Target, an Asp23/Gls24 family envelope stress response protein from an Anaerolineae bacterium (possibly a single domain): MDEHYEMPPGEVIIAPGVLVTIVAMTAQAQPGVLRLSPRTPSPGLGRIRPRGATAEGLRIDLLDDGAVLVEVHVIADPSARLQDLGKVLQTEITRALEHMAGTRVEAVNVFIDEVEFDGAELKS

Starting design, a 65-residue minibinder: PNFYPYNSEEFYKSQKKILEKLLEKVEKMKNLSEKTEKEKEYTLEDLKDFIKSLEEKIEEIKKKQ

Predicted starting complex, target first:
Amino acid sequence: MDEHYEMPPGEVIIAPGVLVTIVAMTAQAQPGVLRLSPRTPSPGLGRIRPRGATAEGLRIDLLDDGAVLVEVHVIADPSARLQDLGKVLQTEITRALEHMAGTRVEAVNVFIDEVEFDGAELKS
Amino acid sequence: PNFYPYNSEEFYKSQKKILEKLLEKVEKMKNLSEKTEKEKEYTLEDLKDFIKSLEEKIEEIKKKQ
Repeated sequence: MDEHYEMPPGEVIIAPGVLVTIVAMTAQAQPGVLRLSPRTPSPGLGRIRPRGATAEGLRIDLLDDGAVLVEVHVIADPSARLQDLGKVLQTEITRALEHMAGTRVEAVNVFIDEVEFDGAELKS
Repeated sequence: PNFYPYNSEEFYKSQKKILEKLLEKVEKMKNLSEKTEKEKEYTLEDLKDFIKSLEEKIEEIKKKQ
């Protein structure tokens, strides 16, 4: 029962919560990612955008041209090669957003906040 | 697909800052099993290479500005 299958031409609005869900699921599915970091993404970019979303370890900005910019913070397994993990996350998150949300991805910035070794160093 | 970081210099600086803090924390780890010590060694080397790569990218961006 789609009562709103007719959308305005030239405007595509993706609910920020959907984007957060896609990114979170994709990131946590990757080998080498233990979980998303509880860190709040830095506002050092000088950006506060009402057309974005944040969650633990995630910030998604909707840019002026409709593209998205993703910041994702993960806690990694020490068996992972961190550079490779970062590349895989960038690729898979981009693919997921383009496929599932139909949006252009400007960048996926992956931050590896912690590496958890045998649970011995869980504190920051 | 072309992945271009938005405001590349600022993003690379942020990545580097976080990796440097992580490097410092990992360097300070003690009382590790033999397996974990090997993992620590691999992680330290990877972190150092990653940080160096970011420094090079930041320097390249500054020269173009």

The site ran along the target strand from Asn109 to Val115 and took in Leu69, Phe117 and the stretch from Pro78 to Gln83. The binder's first helix lay along the strand, while its second reached Pro78, Leu82 and their neighbors. All structures and binding effects described here were computed, not measured.

## Mutant 1: Met29Leu/Glu39Lys

Binder loop residue Met29 rested on target Phe117, and Glu39, in the second helix, lay against target Pro78 and Phe117. The double mutant scored far below the parent sequence and had no reliable pose. Either the branched leucine or the charge reversal could have been responsible.

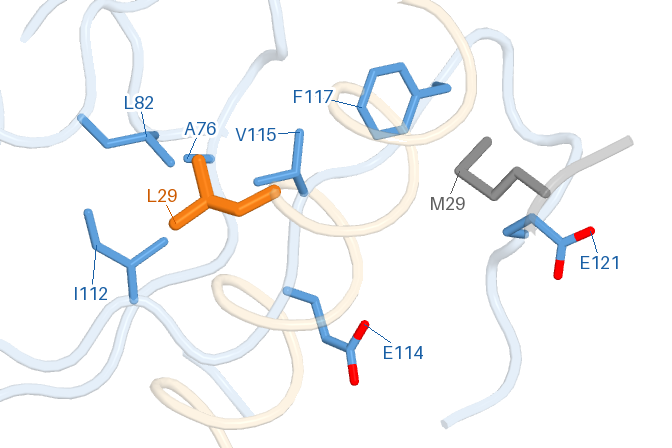
Met29Leu overlaid on the earlier pose near target Val115 and Phe117, with the old side chain gray, the new one orange and target residues blue. Throughout, dashed lines are the polar contacts of just the one model drawn; only those that persist from model to model count as bonds in the text.

## Mutant 2: Leu22Phe/Asp46Arg

Leu22, in the binder's first helix, covered target Ile112 through Val115. Asp46, in the second, touched target Arg81 and hydrogen-bonded to the Leu82 backbone. The calculation strongly disfavored the pair and found no convincing complex. An arginine beside target Arg81 may have been repelled, although the phenylalanine could also have contributed.

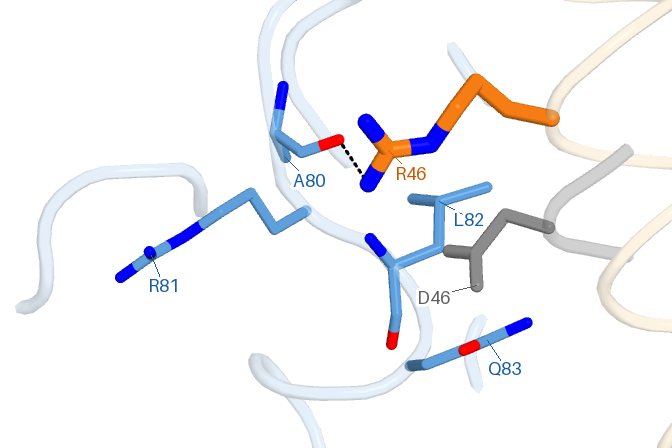
Asp46Arg beside target Arg81, Leu82 and Gln83.

## Mutant 3: Leu22Trp

The same binder leucine on the target strand became tryptophan, giving a poorer predicted binder. The pose shifted, with the indole on target Glu114, Val115 and Leu122, and binder Lys25 lost its salt bridge to target Glu114. The ring was probably too bulky for the original arrangement.

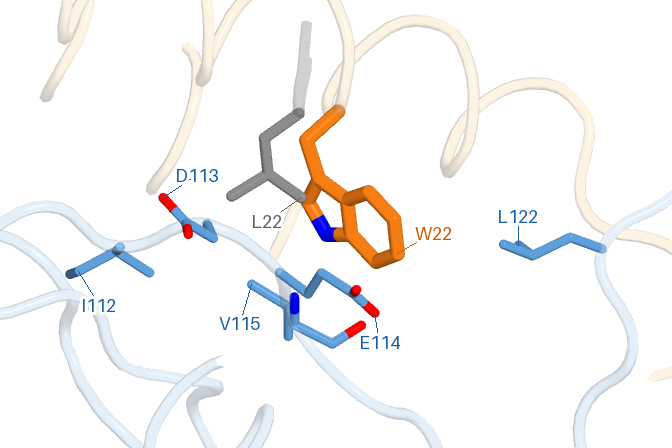
Leu22Trp with target Ile112 through Val115 and Leu122.

## Mutant 4: Glu39Lys

Binder Glu39, against target Pro78 and Phe117, was now changed alone. The modelled interaction got much weaker, with no dependable pose. This mutation could therefore account for the first mutant's result, though the glutamate had no salt bridge to explain such sensitivity.

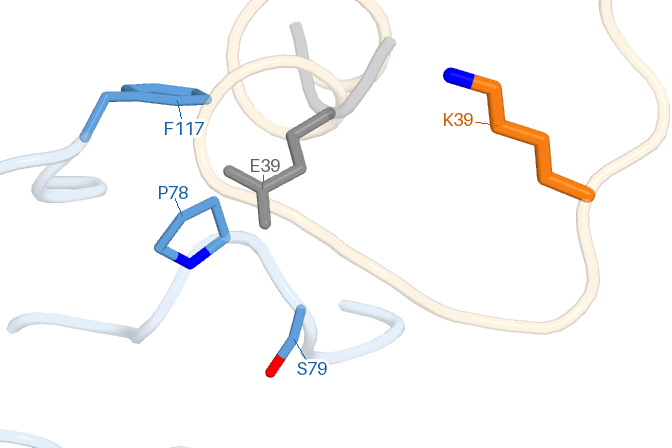
Glu39Lys laid onto the earlier pose by target Pro78, Ser79 and Phe117.

## Mutant 5: Tyr42Phe

Tyr42, in the binder's second helix, only grazed target Arg81. Removing its hydroxyl produced a better predicted binder, which became the parent sequence. In a shifted pose, the ring settled on target Ser79 and Ala80. It may have approached this loop more easily without a polar group to bury.

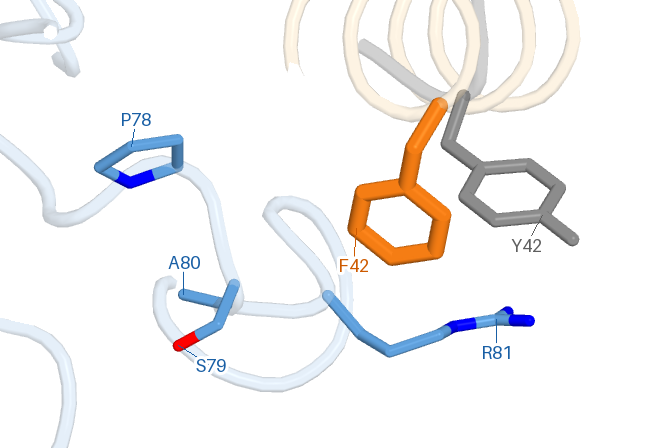
Tyr42Phe with target Pro78 through Arg81.

## Mutant 6: Gln15Ile

Gln15, in the binder's first helix, hydrogen-bonded to the backbone of target Val110. With isoleucine, the design scored far below the parent sequence and could not be placed with confidence. A hydrocarbon side chain cannot pair with exposed backbone groups, which likely explained the loss.

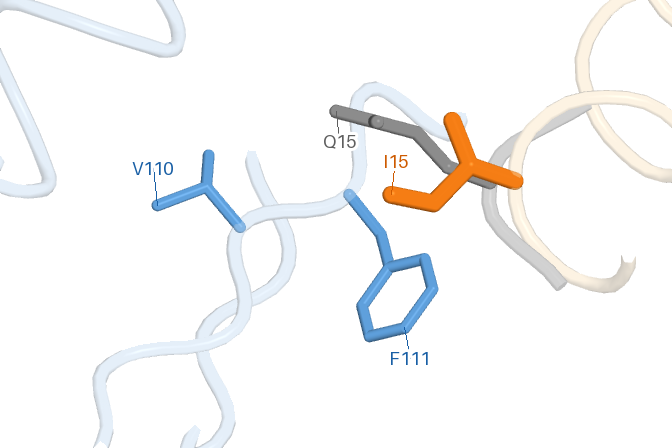
Gln15Ile laid onto the earlier pose next to target Val110 and Phe111.

## Mutant 7: Leu22Glu

In the current parent sequence, binder Leu22 leaned on target Glu114. Glutamate was favored by the calculation and carried forward. It kept that contact and added a hydrogen bond to the target Val115 backbone, while binder Gln15 switched its backbone partner from target Val110 to Ile112. A carboxylate can accept a bond from a backbone NH, which apparently outweighed having another acid nearby.

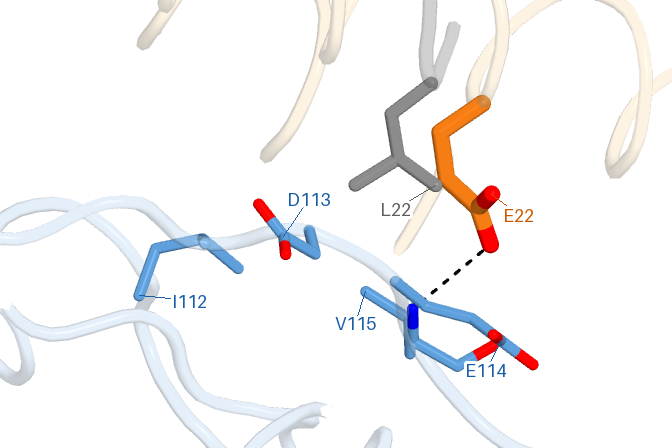
Leu22Glu along target Ile112 through Val115.

## Mutant 8: Glu39Lys

Lysine was tried in the updated parent sequence, where binder Glu39 still touched target Pro78 and Phe117. The result was again a much poorer predicted binder without a credible pose. The mutations at binder positions 22 and 42 had not made the charge reversal tolerable.

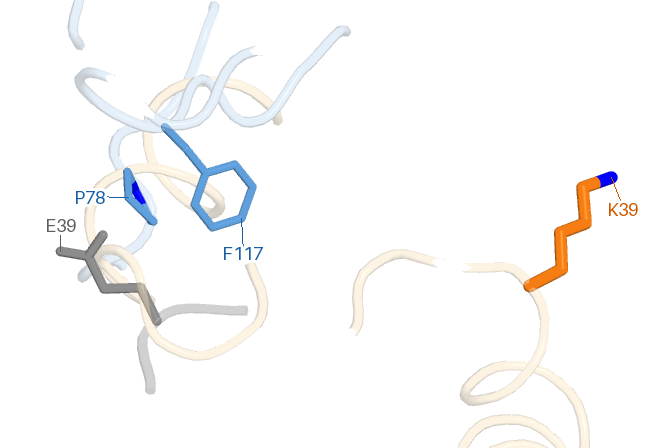
Glu39Lys overlaid on the earlier pose near target Pro78 and Phe117.

## Mutant 9: Glu22Phe/Thr43Ser

Binder Glu22 bonded to the target Val115 backbone. Thr43, in the binder's second helix, bonded to the target Pro78 backbone and sat against Val115 and Phe117. Changing both greatly weakened the modelled interaction and left the pose uncertain. Phenylalanine cannot make the glutamate's hydrogen bond and serine lacks threonine's methyl group, so either loss may have mattered.

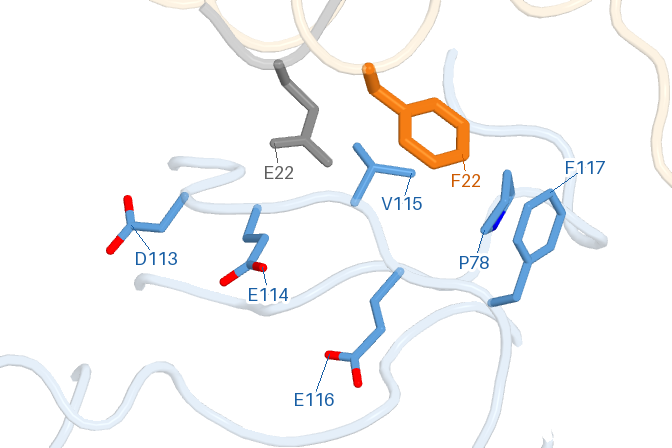
Glu22Phe with target Pro78 and Asp113 through Phe117.

## Mutant 10: Ser53Thr

Ser53, farther along the binder's second helix, hydrogen-bonded to target Gln83. The threonine version scored about level with the parent sequence and was not kept. It preserved the bond and added some packing on Gln83, to no evident benefit.

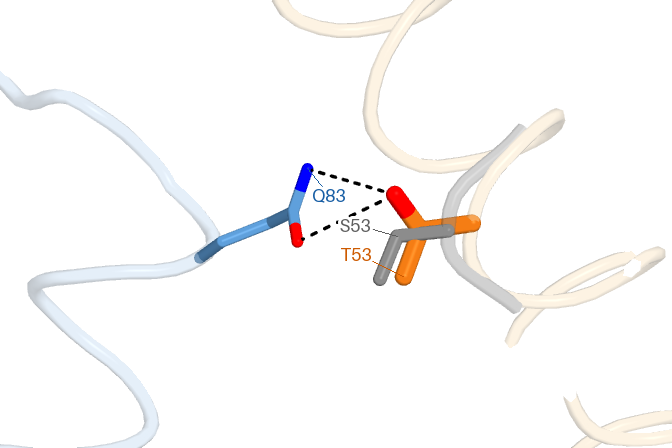
Ser53Thr next to target Gln83.

## Mutant 11: Asn7Gln

Asn7, in the binder's N-terminal loop, bonded through its backbone to target Asn109. Lengthening the side chain left predicted binding essentially unchanged, and the parent sequence stayed. Gln7 made no lasting contact, and binder Tyr6 came off target Asn109, suggesting that these particular contacts contributed little.

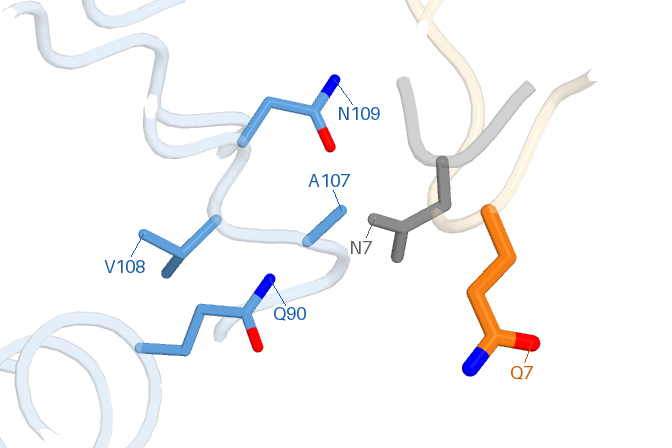
Asn7Gln near target Ala107, Val108 and Asn109.

## Mutant 12: Lys30Glu/Asn31Pro

In the loop between the binder's helices, Lys30 brushed target Leu122 and Asn31 brushed target Lys123. This mutant scored above the parent sequence and replaced it. Glu30 formed a salt bridge and a backbone-to-backbone hydrogen bond with target Lys123, and binder Leu32 paired its backbone with target Glu121 and lay against Leu122. Pro31 hardly touched the target but may have stiffened the loop. Neither mutation was tested alone, so the credit could not be divided.

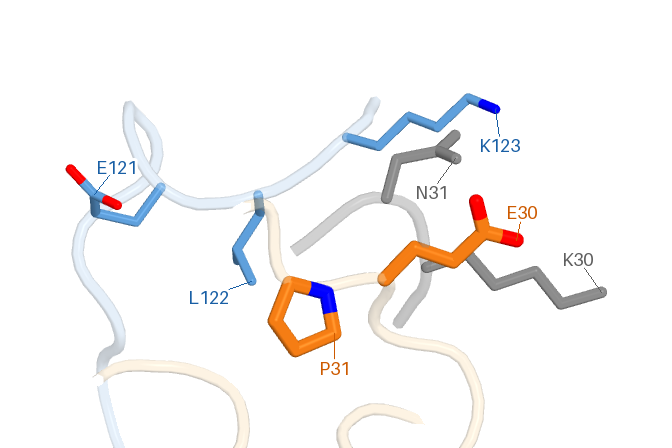
Lys30Glu/Asn31Pro beside target Glu121, Leu122 and Lys123.

## Mutant 13: Leu32Met/Thr43Arg

Binder Leu32 lay along target Glu121 through Lys123, and binder Thr43 sat among target Pro78, Val115 and Phe117. The pair was heavily disfavored by the calculation. Arg43 bonded to the target backbone at Asp77, Pro78 and Ala80, but Met32 scarcely reached the target, and the binder loop lost its backbone pairing. The new bonds apparently could not compensate, whichever mutation displaced the loop.

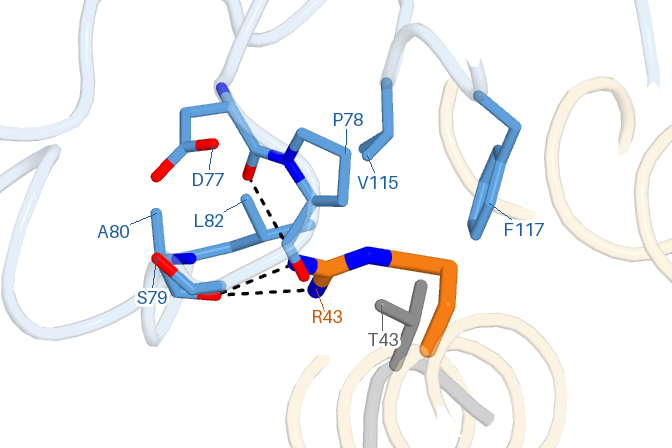
Thr43Arg among target Asp77 through Ala80, Leu82, Val115 and Phe117.

## Mutant 14: Phe42Met/Phe50Gln

On the binder's second helix, Phe42 covered target Ser79 through Arg81, and Phe50 covered target Leu82 and Gln83. Replacing both rings made a far poorer predicted binder. The pose moved, leaving Met42 on target Arg81 and Gln50 on target Ile112, and binder Gln15 lost its backbone partner. One or both rings probably helped seat the helix.

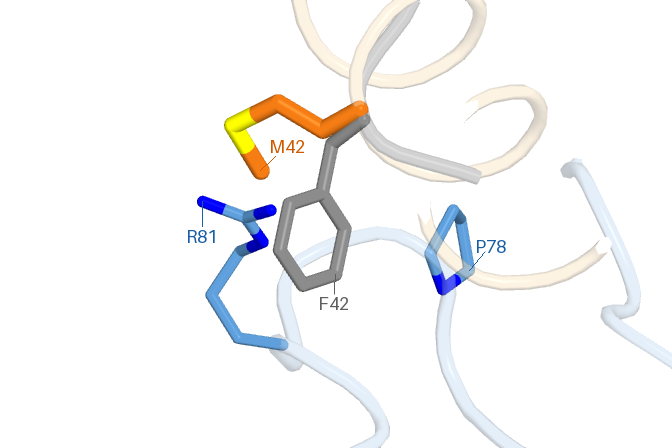
Phe42Met near target Pro78 and Arg81, with the old binder laid onto the new pose.

## Mutant 15: Glu22Leu

Binder Glu22, bonded to the target Val115 backbone, reverted to leucine. The modelled interaction got weaker. Leucine touched target Glu114 and Val115 without the hydrogen bond, and binder Gln15 returned from target Ile112 to Val110. This mirrored the seventh mutant and suggested that the glutamate helped position the first helix along the strand.

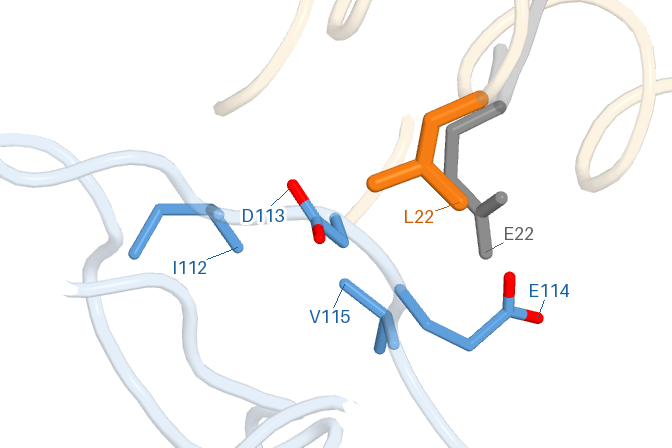
Glu22Leu along target Ile112 through Val115.

## Mutant 16: Asp46Tyr

Binder Asp46 by now had a salt bridge to target Arg81 as well as its bond to the Leu82 backbone. Tyrosine scored far below the parent sequence, and no trustworthy pose emerged. Like the arginine tried in an earlier pair, it was large and lacked a negative charge, so the spot probably suited a compact acid.

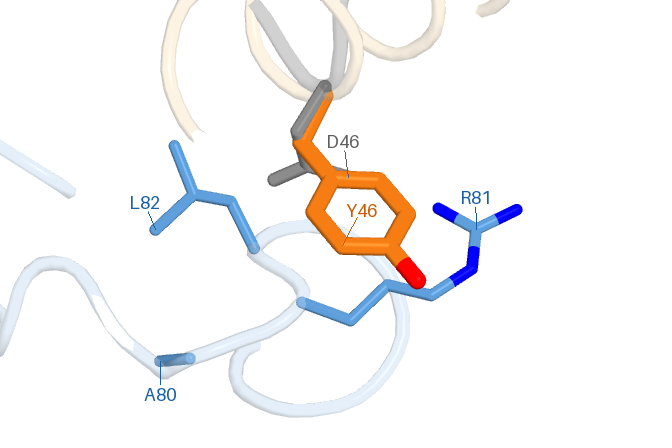
Asp46Tyr laid onto the earlier pose by target Ala80, Arg81 and Leu82.

## Mutant 17: Glu39Gln

Binder Glu39, still against target Pro78 and Phe117, was exchanged for its neutral amide. The calculation disfavored this by a wide margin. Gln39 retained only Pro78, and the binder loop slipped, with target Lys123 and Glu121 pairing with binder Lys28 and Glu30 instead of Glu30 and Leu32. Since the side chain's size barely changed, its charge seemed to matter.

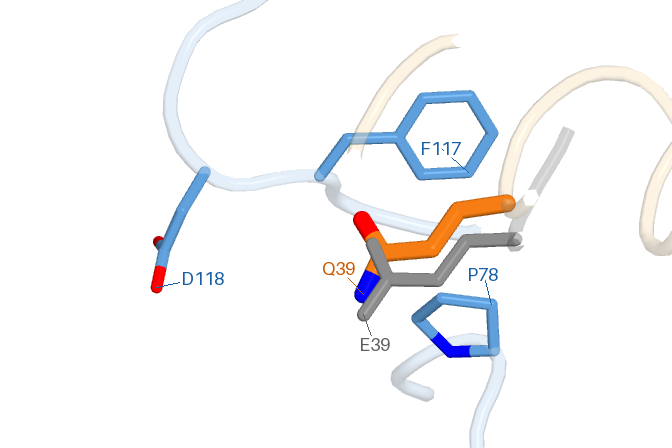
Glu39Gln with target Pro78, Phe117 and Asp118.

## Mutant 18: Glu39Ser

The same binder glutamate, beside target Pro78 and Phe117, was shortened to serine. This was a poorer predicted binder, so the parent sequence stood. Ser39 made only glancing contact with those residues, and binder Ser33 lost its bond to target Glu121. Every replacement tried here removed the negative charge, but the contacts did not explain why serine cost less than glutamine.

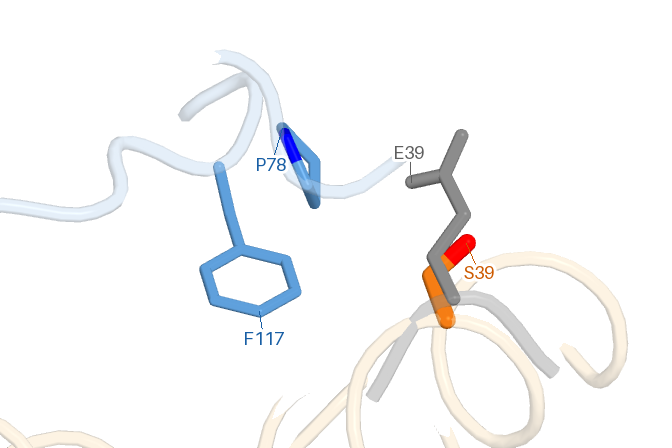
Glu39Ser near target Pro78 and Phe117.

## The final design and what the target favors

The best design was the twelfth mutant: PNFYPYNSEEFYKSQKKILEKELEKVEKMEPLSEKTEKEKEFTLEDLKDFIKSLEEKIEEIKKKQ

It carried Leu22Glu/Lys30Glu/Asn31Pro/Tyr42Phe and was a far better predicted binder than the starting design, with a confidently modelled interface.

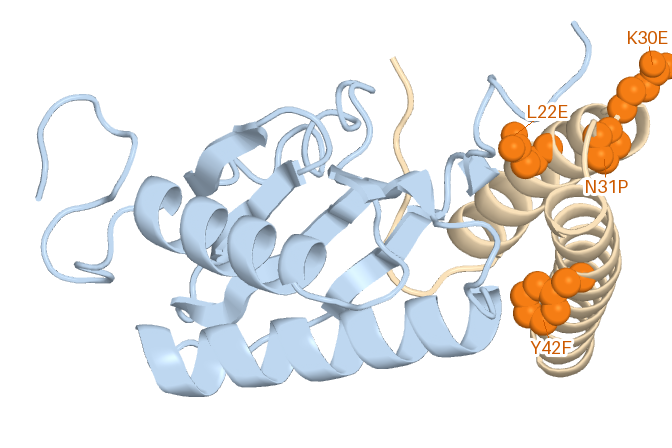
The final complex, with the target pale blue, the binder pale orange and the side chains that differ from the start as orange spheres.

Along the target strand, the predictions favored polar side chains able to bond to backbone: binder Gln15 at target Ile112 and binder Glu22 at target Val115. Binder Phe11 and Ile18 supplied nonpolar packing on target Phe111, though neither was varied.

On the binder's second helix, the calculation preferred Glu39 against target Pro78 and Phe117, phenylalanine over tyrosine at 42, and the compact Asp46 at target Arg81 and Leu82. Binder Thr43 and Phe50 also appeared worth keeping, but were changed only in pairs. In the connecting loop, Glu30 with Pro31 was favored, with Glu30 and Leu32 pairing along target Lys123 and Glu121. Binder positions 7 and 53 tolerated conservative mutations.

The predictions argued against hydrophobic residues at binder positions 15 and 22, giving up the acid at 39, a bulky residue at 46, and mutations that pulled the loop away from the target's C-terminal tail.